# A nanobody against a polyhydroxyalkanoic acid system family protein

The nanobody covers a largely helical surface of its target, a polyhydroxyalkanoic acid system family protein from Burkholderiales. Exposed hydrophobic side chains lie there among charged ones, with an arginine on a nearby strand.

Target sequence: MPVLHIRRSHALGLDRARELAARWTAEAEARFGMRCSPQPGEGADIVRFQRSGVQGELRVAADCFSLEARLGLVLGAFAPRIQAEIEANLDQLLAGEAGLPPATP

Starting nanobody: QVQLQESGGGLVQAGGSLRLSCAASGSISSLNAIDWDRQAPGKQRELVATIYGNGGTGYADSVKGRFTISRDNAKNTVYLQMNSLKPEDTAVYYCNALLMRTVFDMREYWGQGTQVTVSS

Structure prediction before any mutation:
């Protein structure tokens, strides 16, 4: 069973990181049928997520996002693609927070 | 939109065989994976077998060596050949299709299920 590990450092601080995580997980619930369970904490939040064939956690901290996901048999065959696309999406999200121009007009 | 219809279920004695069919209303050539899941009474639905767009296959450990998944793209149909059936294989079997445009735009389509009952 493949396990994805994705980690990205940032300097957003916890409040802004929580806002981004909330948007990201809301899209996962709306678009992928993901069930997300946020557990706020002092200094870091854990968002547990699951659906058929996927379960994992997103750790939301003042200085990083850390994602671990276990993929079932069906999605596991696409693990490298899934990891690359999630990494690209997170990189794009963080680039927008660093003041980089958006790709759209 | 893809619609899936399973067939081929029924009652069979232990040690027997059945072949399930999953007919799709749309082209299956664009689907990333088609799988068979099953759900026994009082248990969670579990994956049984999958066939990917590239022709690769995967099986749950409980059915390896006994079940074979295959596809016929010309007939838009996926098959599950089930041999050496055991009473614990008794379940409703569902066909499921995955369309993954991106990781962030995945669609799943489910059939209505077909009952397989294996008598001891």
């Amino acid at each position: 069973m493949p396990v994805l590990h994705i980690r990205r450092s940032h300097a957003l601080g916890l409040d802004r990181a929580r806002e981004l995580a909330a948007r990201w997980t809301a899209e996962a619930e709306a678009r992928f049928g993901m069930r997300c369970s946020p557990q706020p904490g002092e200094g870091a939040d854990i968002v547990r997520f699951q659906r058929s064939g996927v379960q994992g956690e997103l750790r939301v901290a003042a200085d990083c996002f850390s994602l671990e996901a276990r993929l079932g048999l069906v999605l596991g065959a696409f693990a490298p693609r899934i990891q690359a696309e999630i990494e690209a999406n997170l990189d794009q999200l963080l680039a927008g927070e660093a003041g980089l121009p958006p790709a759209t007009p | 939109q893809v619609q899936l219809q399973e067939s081929g279920g029924g009652l069979v004695q232990a040690g027997g065989s059945l072949r399930l069919s999953c007919a799709a209303s749309g082209s299956i050539s664009s689907l990333n994976a088609i799988d068979w899941d099953r759900q026994a009474p009082g248990k969670q639905r579990e994956l049984v077998a999958t066939i990917y767009g590239n022709g690769g296959t995967g099986y749950a450990d409980s059915v390896k060596g006994r079940f074979t998944i295959s596809r016929d793209n010309a007939k838009n149909t996926v098959y599950l050949q089930m041999n050496s059936l055991k009473p614990e294989d008794t379940a409703v079997y569902y066909c499921n299709a995955l369309l993954m445009r991106t990781v962030f735009d995945m669609r799943e389509y489910w059939g209505q299920g077909t009952q397989v009952t294996v008598s001891s």

All structures and effects described here come from computational prediction, not measurement. Numbering is sequential along each chain, with no antibody scheme. Substitutions are always in the nanobody, and each candidate is built on and compared with the current lead, initially the starting design.

## CDR2 and CDR3 along the helices

The first candidate is Y52F/G58K/V103I. Tyr52 packs against target Val74, Ala77 and Phe78 and hydrogen-bonds to the backbone of target Leu73, which Gly58 grazes. Val103 contacts target Ile82 and Glu85. The candidate underperforms in silico. With no reliable pose, the cause cannot be traced to one substitution.

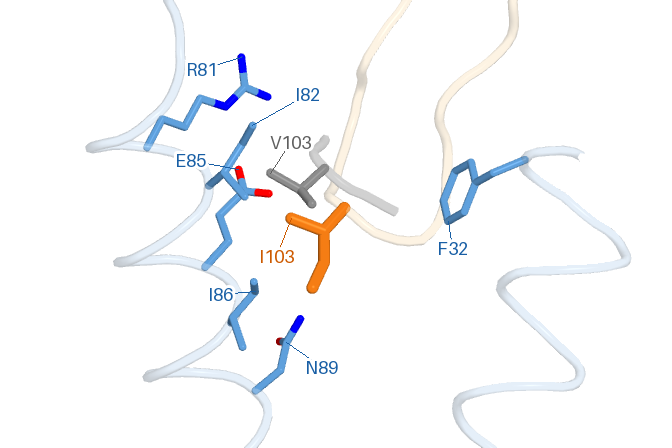
V103I near target Ile82 and Glu85, with the old side chain gray, the new one orange and target residues blue. Throughout, dashed lines are the polar contacts of just the one model drawn; the text follows the consensus of the predictions, so the two can differ.

In Y59G/F104Y/D105L, the main contact residue replaced is Phe104, which lies against target Phe32, Glu85, Ile86 and Asn89. Tyr59 only brushes the target, and Asp105 has no steady partner. This combination is expected to be a much weaker binder. Its placement is uncertain, so contacts offer no explanation.

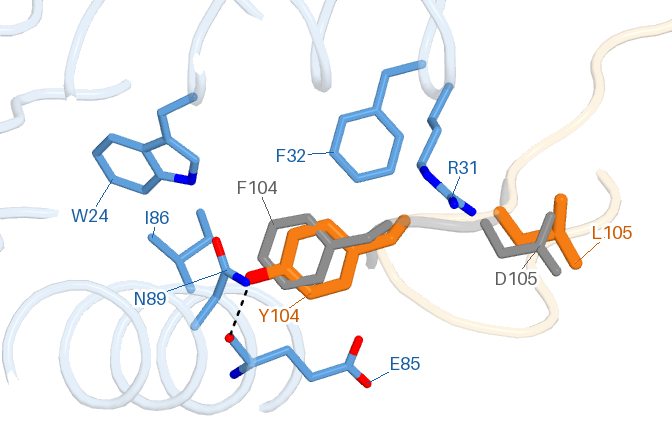
F104Y and D105L, with target Arg31, Phe32, Glu85 and Asn89.

L98F enlarges a CDR3 residue that lightly touches target Val74, Leu75 and Phe78. It is predicted to be tolerated, with no clear gain, and is not kept. Phe98 packs against target Val74 and Leu75, but small gains and losses elsewhere in the loop may cancel out.

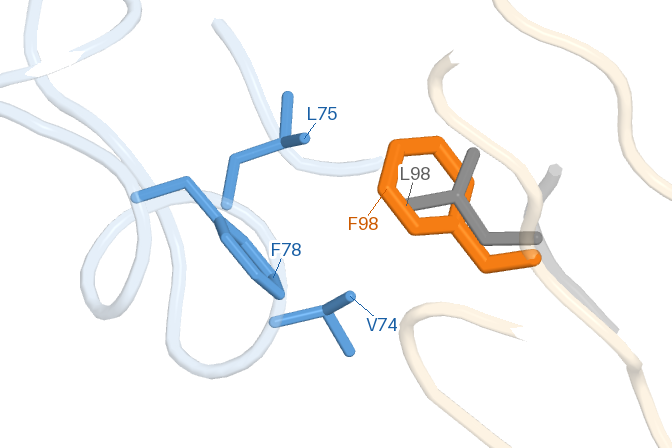
L98F beside target Val74, Leu75 and Phe78.

Y52F/T102R/F104Y revisits the two aromatic contacts and replaces Thr102, which skims target Arg81 and Glu85. It outperforms the starting design in silico and becomes the current lead. Phe52 retains the packing without the hydrogen bond, Tyr104 keeps the same partners, and Arg102 hardly reaches target Glu85. These contacts do not explain the gain. Both Y52F and F104Y appeared in poorer candidates, so their companions appear to matter.

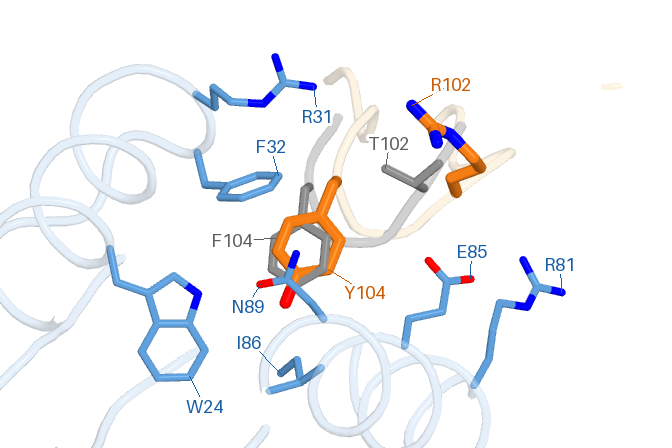
F104Y and T102R, with target Phe32, Arg81, Glu85 and Asn89.

## The CDR3 base and neighboring CDR1

L99K puts a charge in place of a leucine with no steady target contact. The prediction is that it severely destabilizes the complex, and no dependable pose emerges. Leu99 may support the loop's shape in a way lysine cannot.

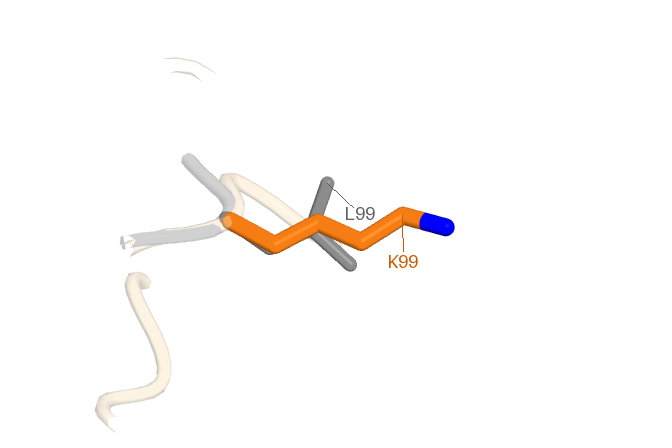
L99K laid onto the current lead's pose, with no target residue close enough to draw.

D35Y alters a CDR1 aspartate that now barely reaches target Val74. This substitution is predicted to be advantageous and is carried forward. Tyr35 packs against that valine, while nanobody Leu98 gains contact with target Phe78. An aromatic ring probably suits this nonpolar patch better than a short, charged side chain.

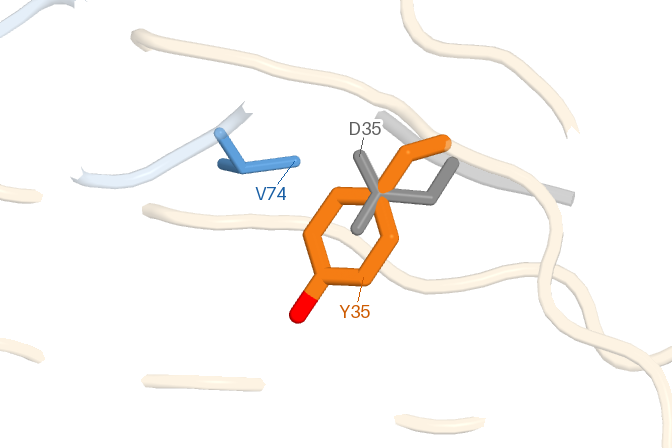
D35Y next to target Val74.

E108L replaces the glutamate that forms a salt bridge with target Arg51. The candidate is expected to be a far weaker binder. Leu108 rests against target Phe32 and Arg51, but the pose shifts, and nanobody Thr50 and Val103 lose contacts. The charge pair probably helps position the nanobody.

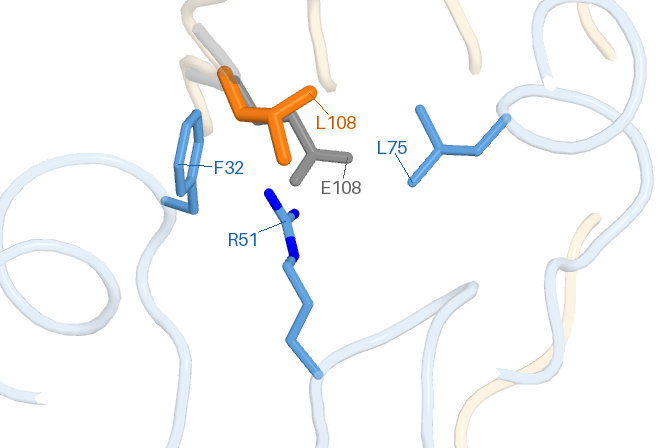
E108L with target Phe32, Arg51 and Leu75, the previous binder laid onto the new pose.

## Contacts across the hydrophobic surface

F52V/R102T/Y104F shrinks the ring covering target Val74, Ala77 and Phe78 and restores two starting residues. Arg102 is marginal to the interface, while Tyr104 contacts target Arg31, Phe32, Glu85 and Asn89. Together the substitutions are predicted to destabilize the complex. Val52 reaches only target Phe78, and Phe104 no longer packs against target Arg31 or Phe32. Reduced coverage is a plausible cause, despite some new contacts elsewhere.

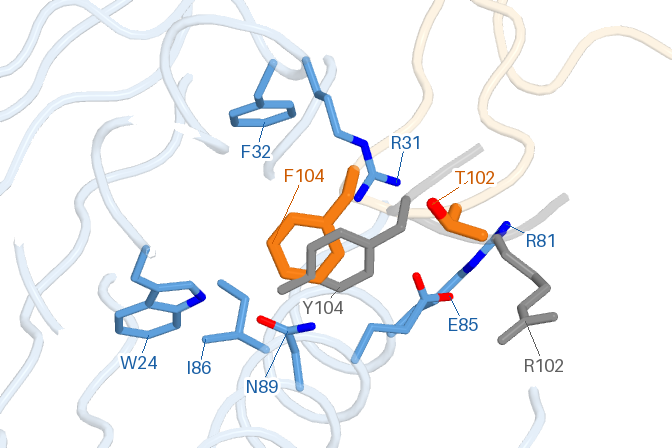
Y104F and R102T, with target Arg31, Phe32, Glu85 and Asn89.

Next, V103I/Y104F/E108D changes the valine against target Arg81, Ile82 and Glu85, the adjacent tyrosine, and the partner of target Arg51. It underperforms the current lead in silico. Asp108 preserves the salt bridge and Ile103 reaches target Phe32, but Phe104 trades its position's usual partners for target Ala28. That displacement may account for the decline.

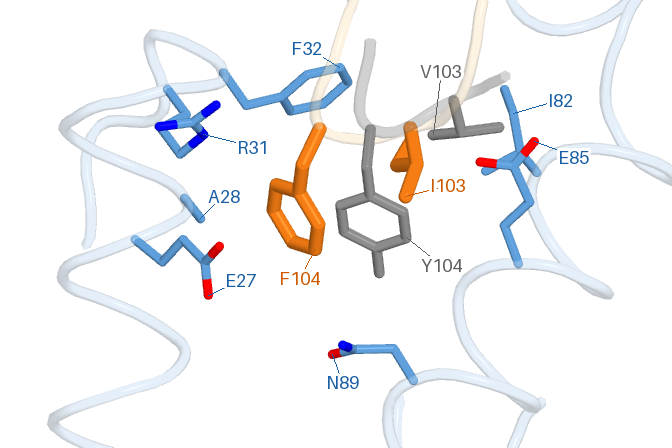
Y104F and V103I, with target Ala28, Phe32, Ile82 and Glu85.

F52M/Y59K/E108W replaces the ring over target Val74 and Phe78, a tyrosine grazing target Leu73, and the salt-bridging glutamate. The set is predicted to be highly damaging and yields no trustworthy pose. Loss of the charge pair would fit the E108L result, although it is not isolated here.

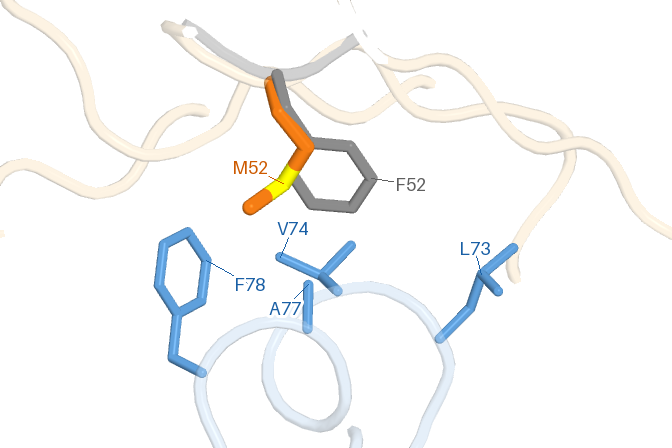
F52M laid onto the current lead's pose, near target Val74, Ala77 and Phe78.

In G58S/Y59S/L98I, two residues at the edge of target Leu73 change along with the leucine against target Phe78. A much weaker binder is expected. Neither serine makes steady contact, Ile98 packs against target Val74 and Leu75 instead, and nanobody Tyr104 loses its backbone hydrogen bond to target Arg31. The disturbance seems to spread across the interface.

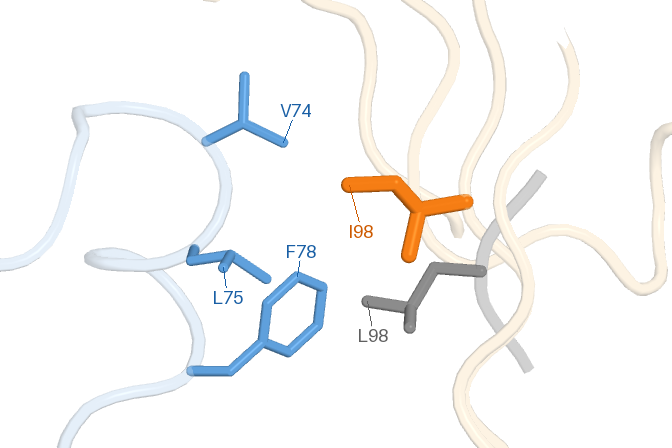
L98I among target Val74, Leu75 and Phe78.

Y35P/F52A/Y59Q removes both rings that contact target Val74, plus the peripheral Tyr59. In silico it underperforms badly, with no convincing pose. Losing so much nonpolar surface is a likely cause, and proline may also distort the strand at position 35.

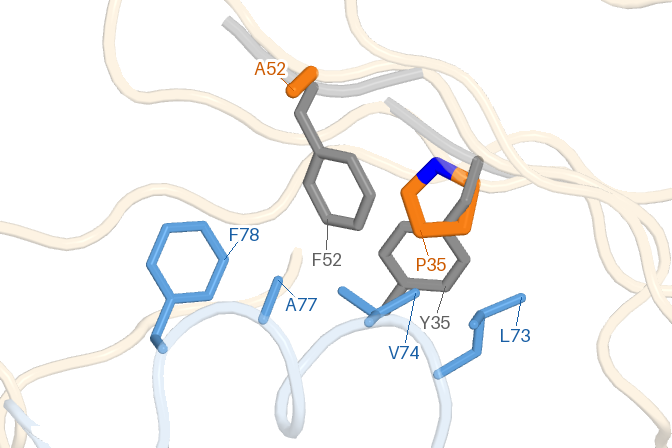
F52A and Y35P laid onto the current lead's pose, near target Val74 and Phe78.

## CDR1 and the CDR3 tip

N32D/R101P/V103F changes the asparagine against target Phe78, an arginine that skims target Arg81 and Glu85, and the valine beside target Ile82. The combination is predicted to stabilize the complex and becomes the current lead. Phe103 spans target Phe32, Ile82, Glu85 and Ile86, and nanobody Tyr104 gains a backbone hydrogen bond to target Glu85. Asp32 keeps the original contact, while Pro101 makes little. Fuller hydrophobic packing and a stiffer loop may both help, but their contributions cannot be separated.

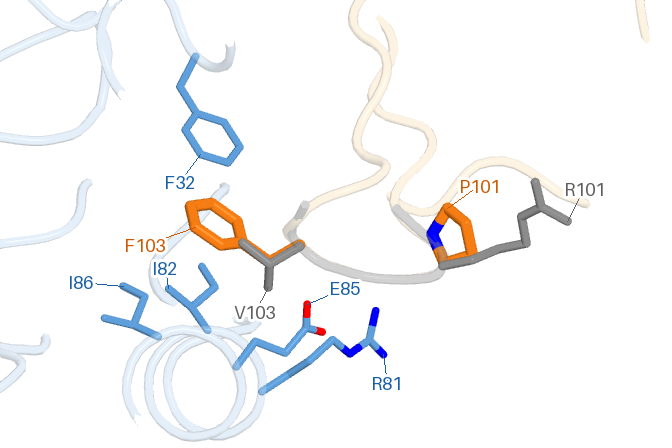
V103F and R101P, with target Phe32, Arg81, Ile82 and Ile86.

D32L/A33E/E108D alters residues that respectively contact target Phe78, brush target Val74 and pair with target Arg51. It is expected to be a far weaker binder, and its pose is unresolved. Glu33 could place an unfavorable charge by the nonpolar patch, though this remains conjecture.

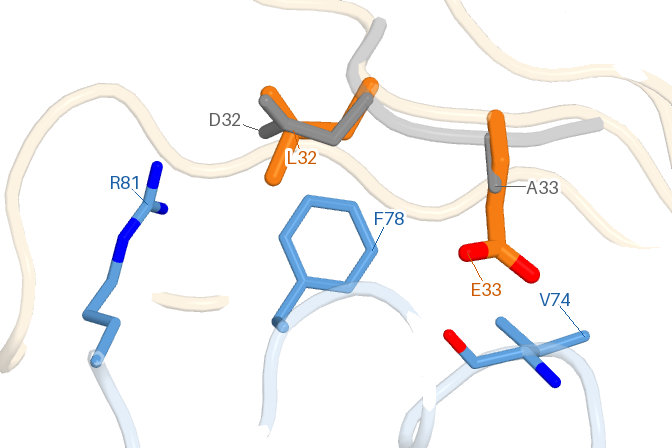
D32L and A33E laid onto the current lead's pose, near target Val74, Phe78 and Arg81.

Y104H replaces the tyrosine that packs against target Phe32, Glu85 and Asn89 and also hydrogen-bonds to the last of these. This single substitution is predicted to be severely damaging. His104 keeps both backbone hydrogen bonds and adds a bond to target Glu85, but loses the packing and the bond to target Asn89. The smaller, more polar ring apparently cannot cover this site.

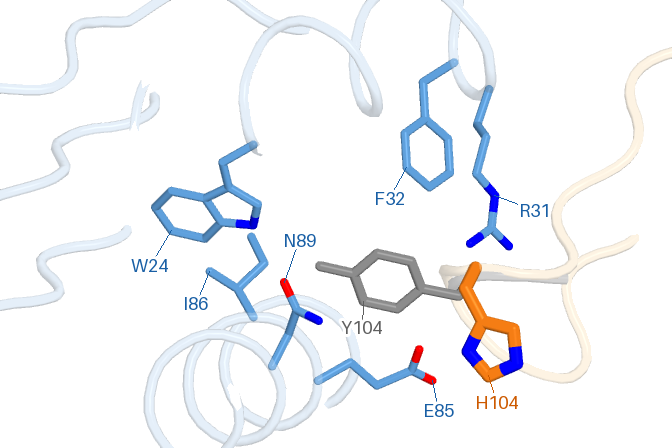
Y104H, with target Arg31, Phe32, Glu85 and Asn89.

L98T/P101I/Y104W changes that same tyrosine, the leucine against target Phe78, and the proline near target Arg81. The candidate greatly underperforms in silico. Without a credible pose, crowding by tryptophan cannot be distinguished from lost packing or an altered loop.

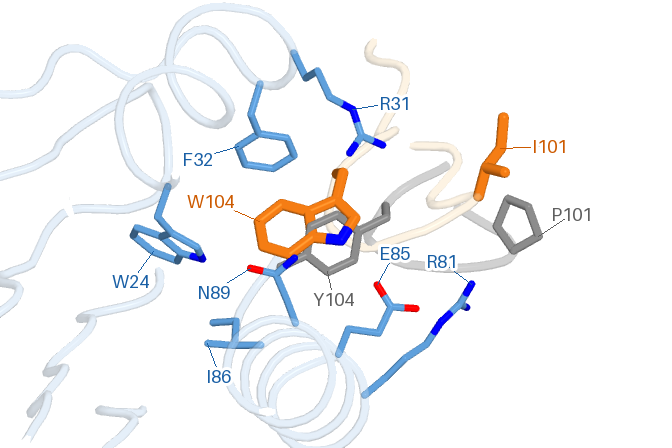
Y104W and P101I, with target Phe32, Arg81, Glu85 and Asn89.

## The interface as a whole

The best design carries N32D/D35Y/Y52F/R101P/T102R/V103F/F104Y. It is expected to be a much stronger binder than the starting nanobody, although its modelled interface is only moderately certain.

Final nanobody: QVQLQESGGGLVQAGGSLRLSCAASGSISSLDAIYWDRQAPGKQRELVATIFGNGGTGYADSVKGRFTISRDNAKNTVYLQMNSLKPEDTAVYYCNALLMPRFYDMREYWGQGTQVTVSS

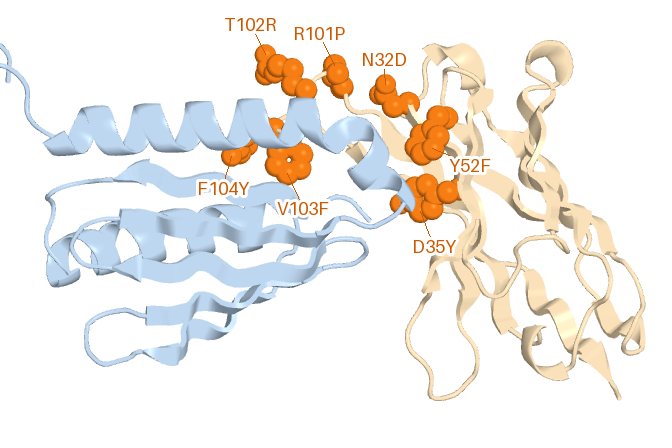
The final complex, with the target pale blue, the nanobody pale orange and side chains that differ from the start as orange spheres.

The predictions favor broad nonpolar coverage of two patches. At target Leu73, Val74, Ala77 and Phe78, this comes from aromatic nanobody residues at 35 and 52, supported by Leu47, Thr50, Leu98 and Met100. At target Phe32, Ile82 and Ile86, the favored arrangement has phenylalanine at nanobody position 103 and tyrosine at 104, with backbone hydrogen bonds to target Arg31 and Glu85. An acidic residue at 108, glutamate in every lead, pairs with target Arg51.

Single substitutions argue against lysine at 99, histidine at 104 and trading the salt bridge for hydrophobic contact. Combined substitutions suggest, less firmly, avoiding small side chains at 52 and retaining Tyr59, since every candidate that replaces it fares much worse.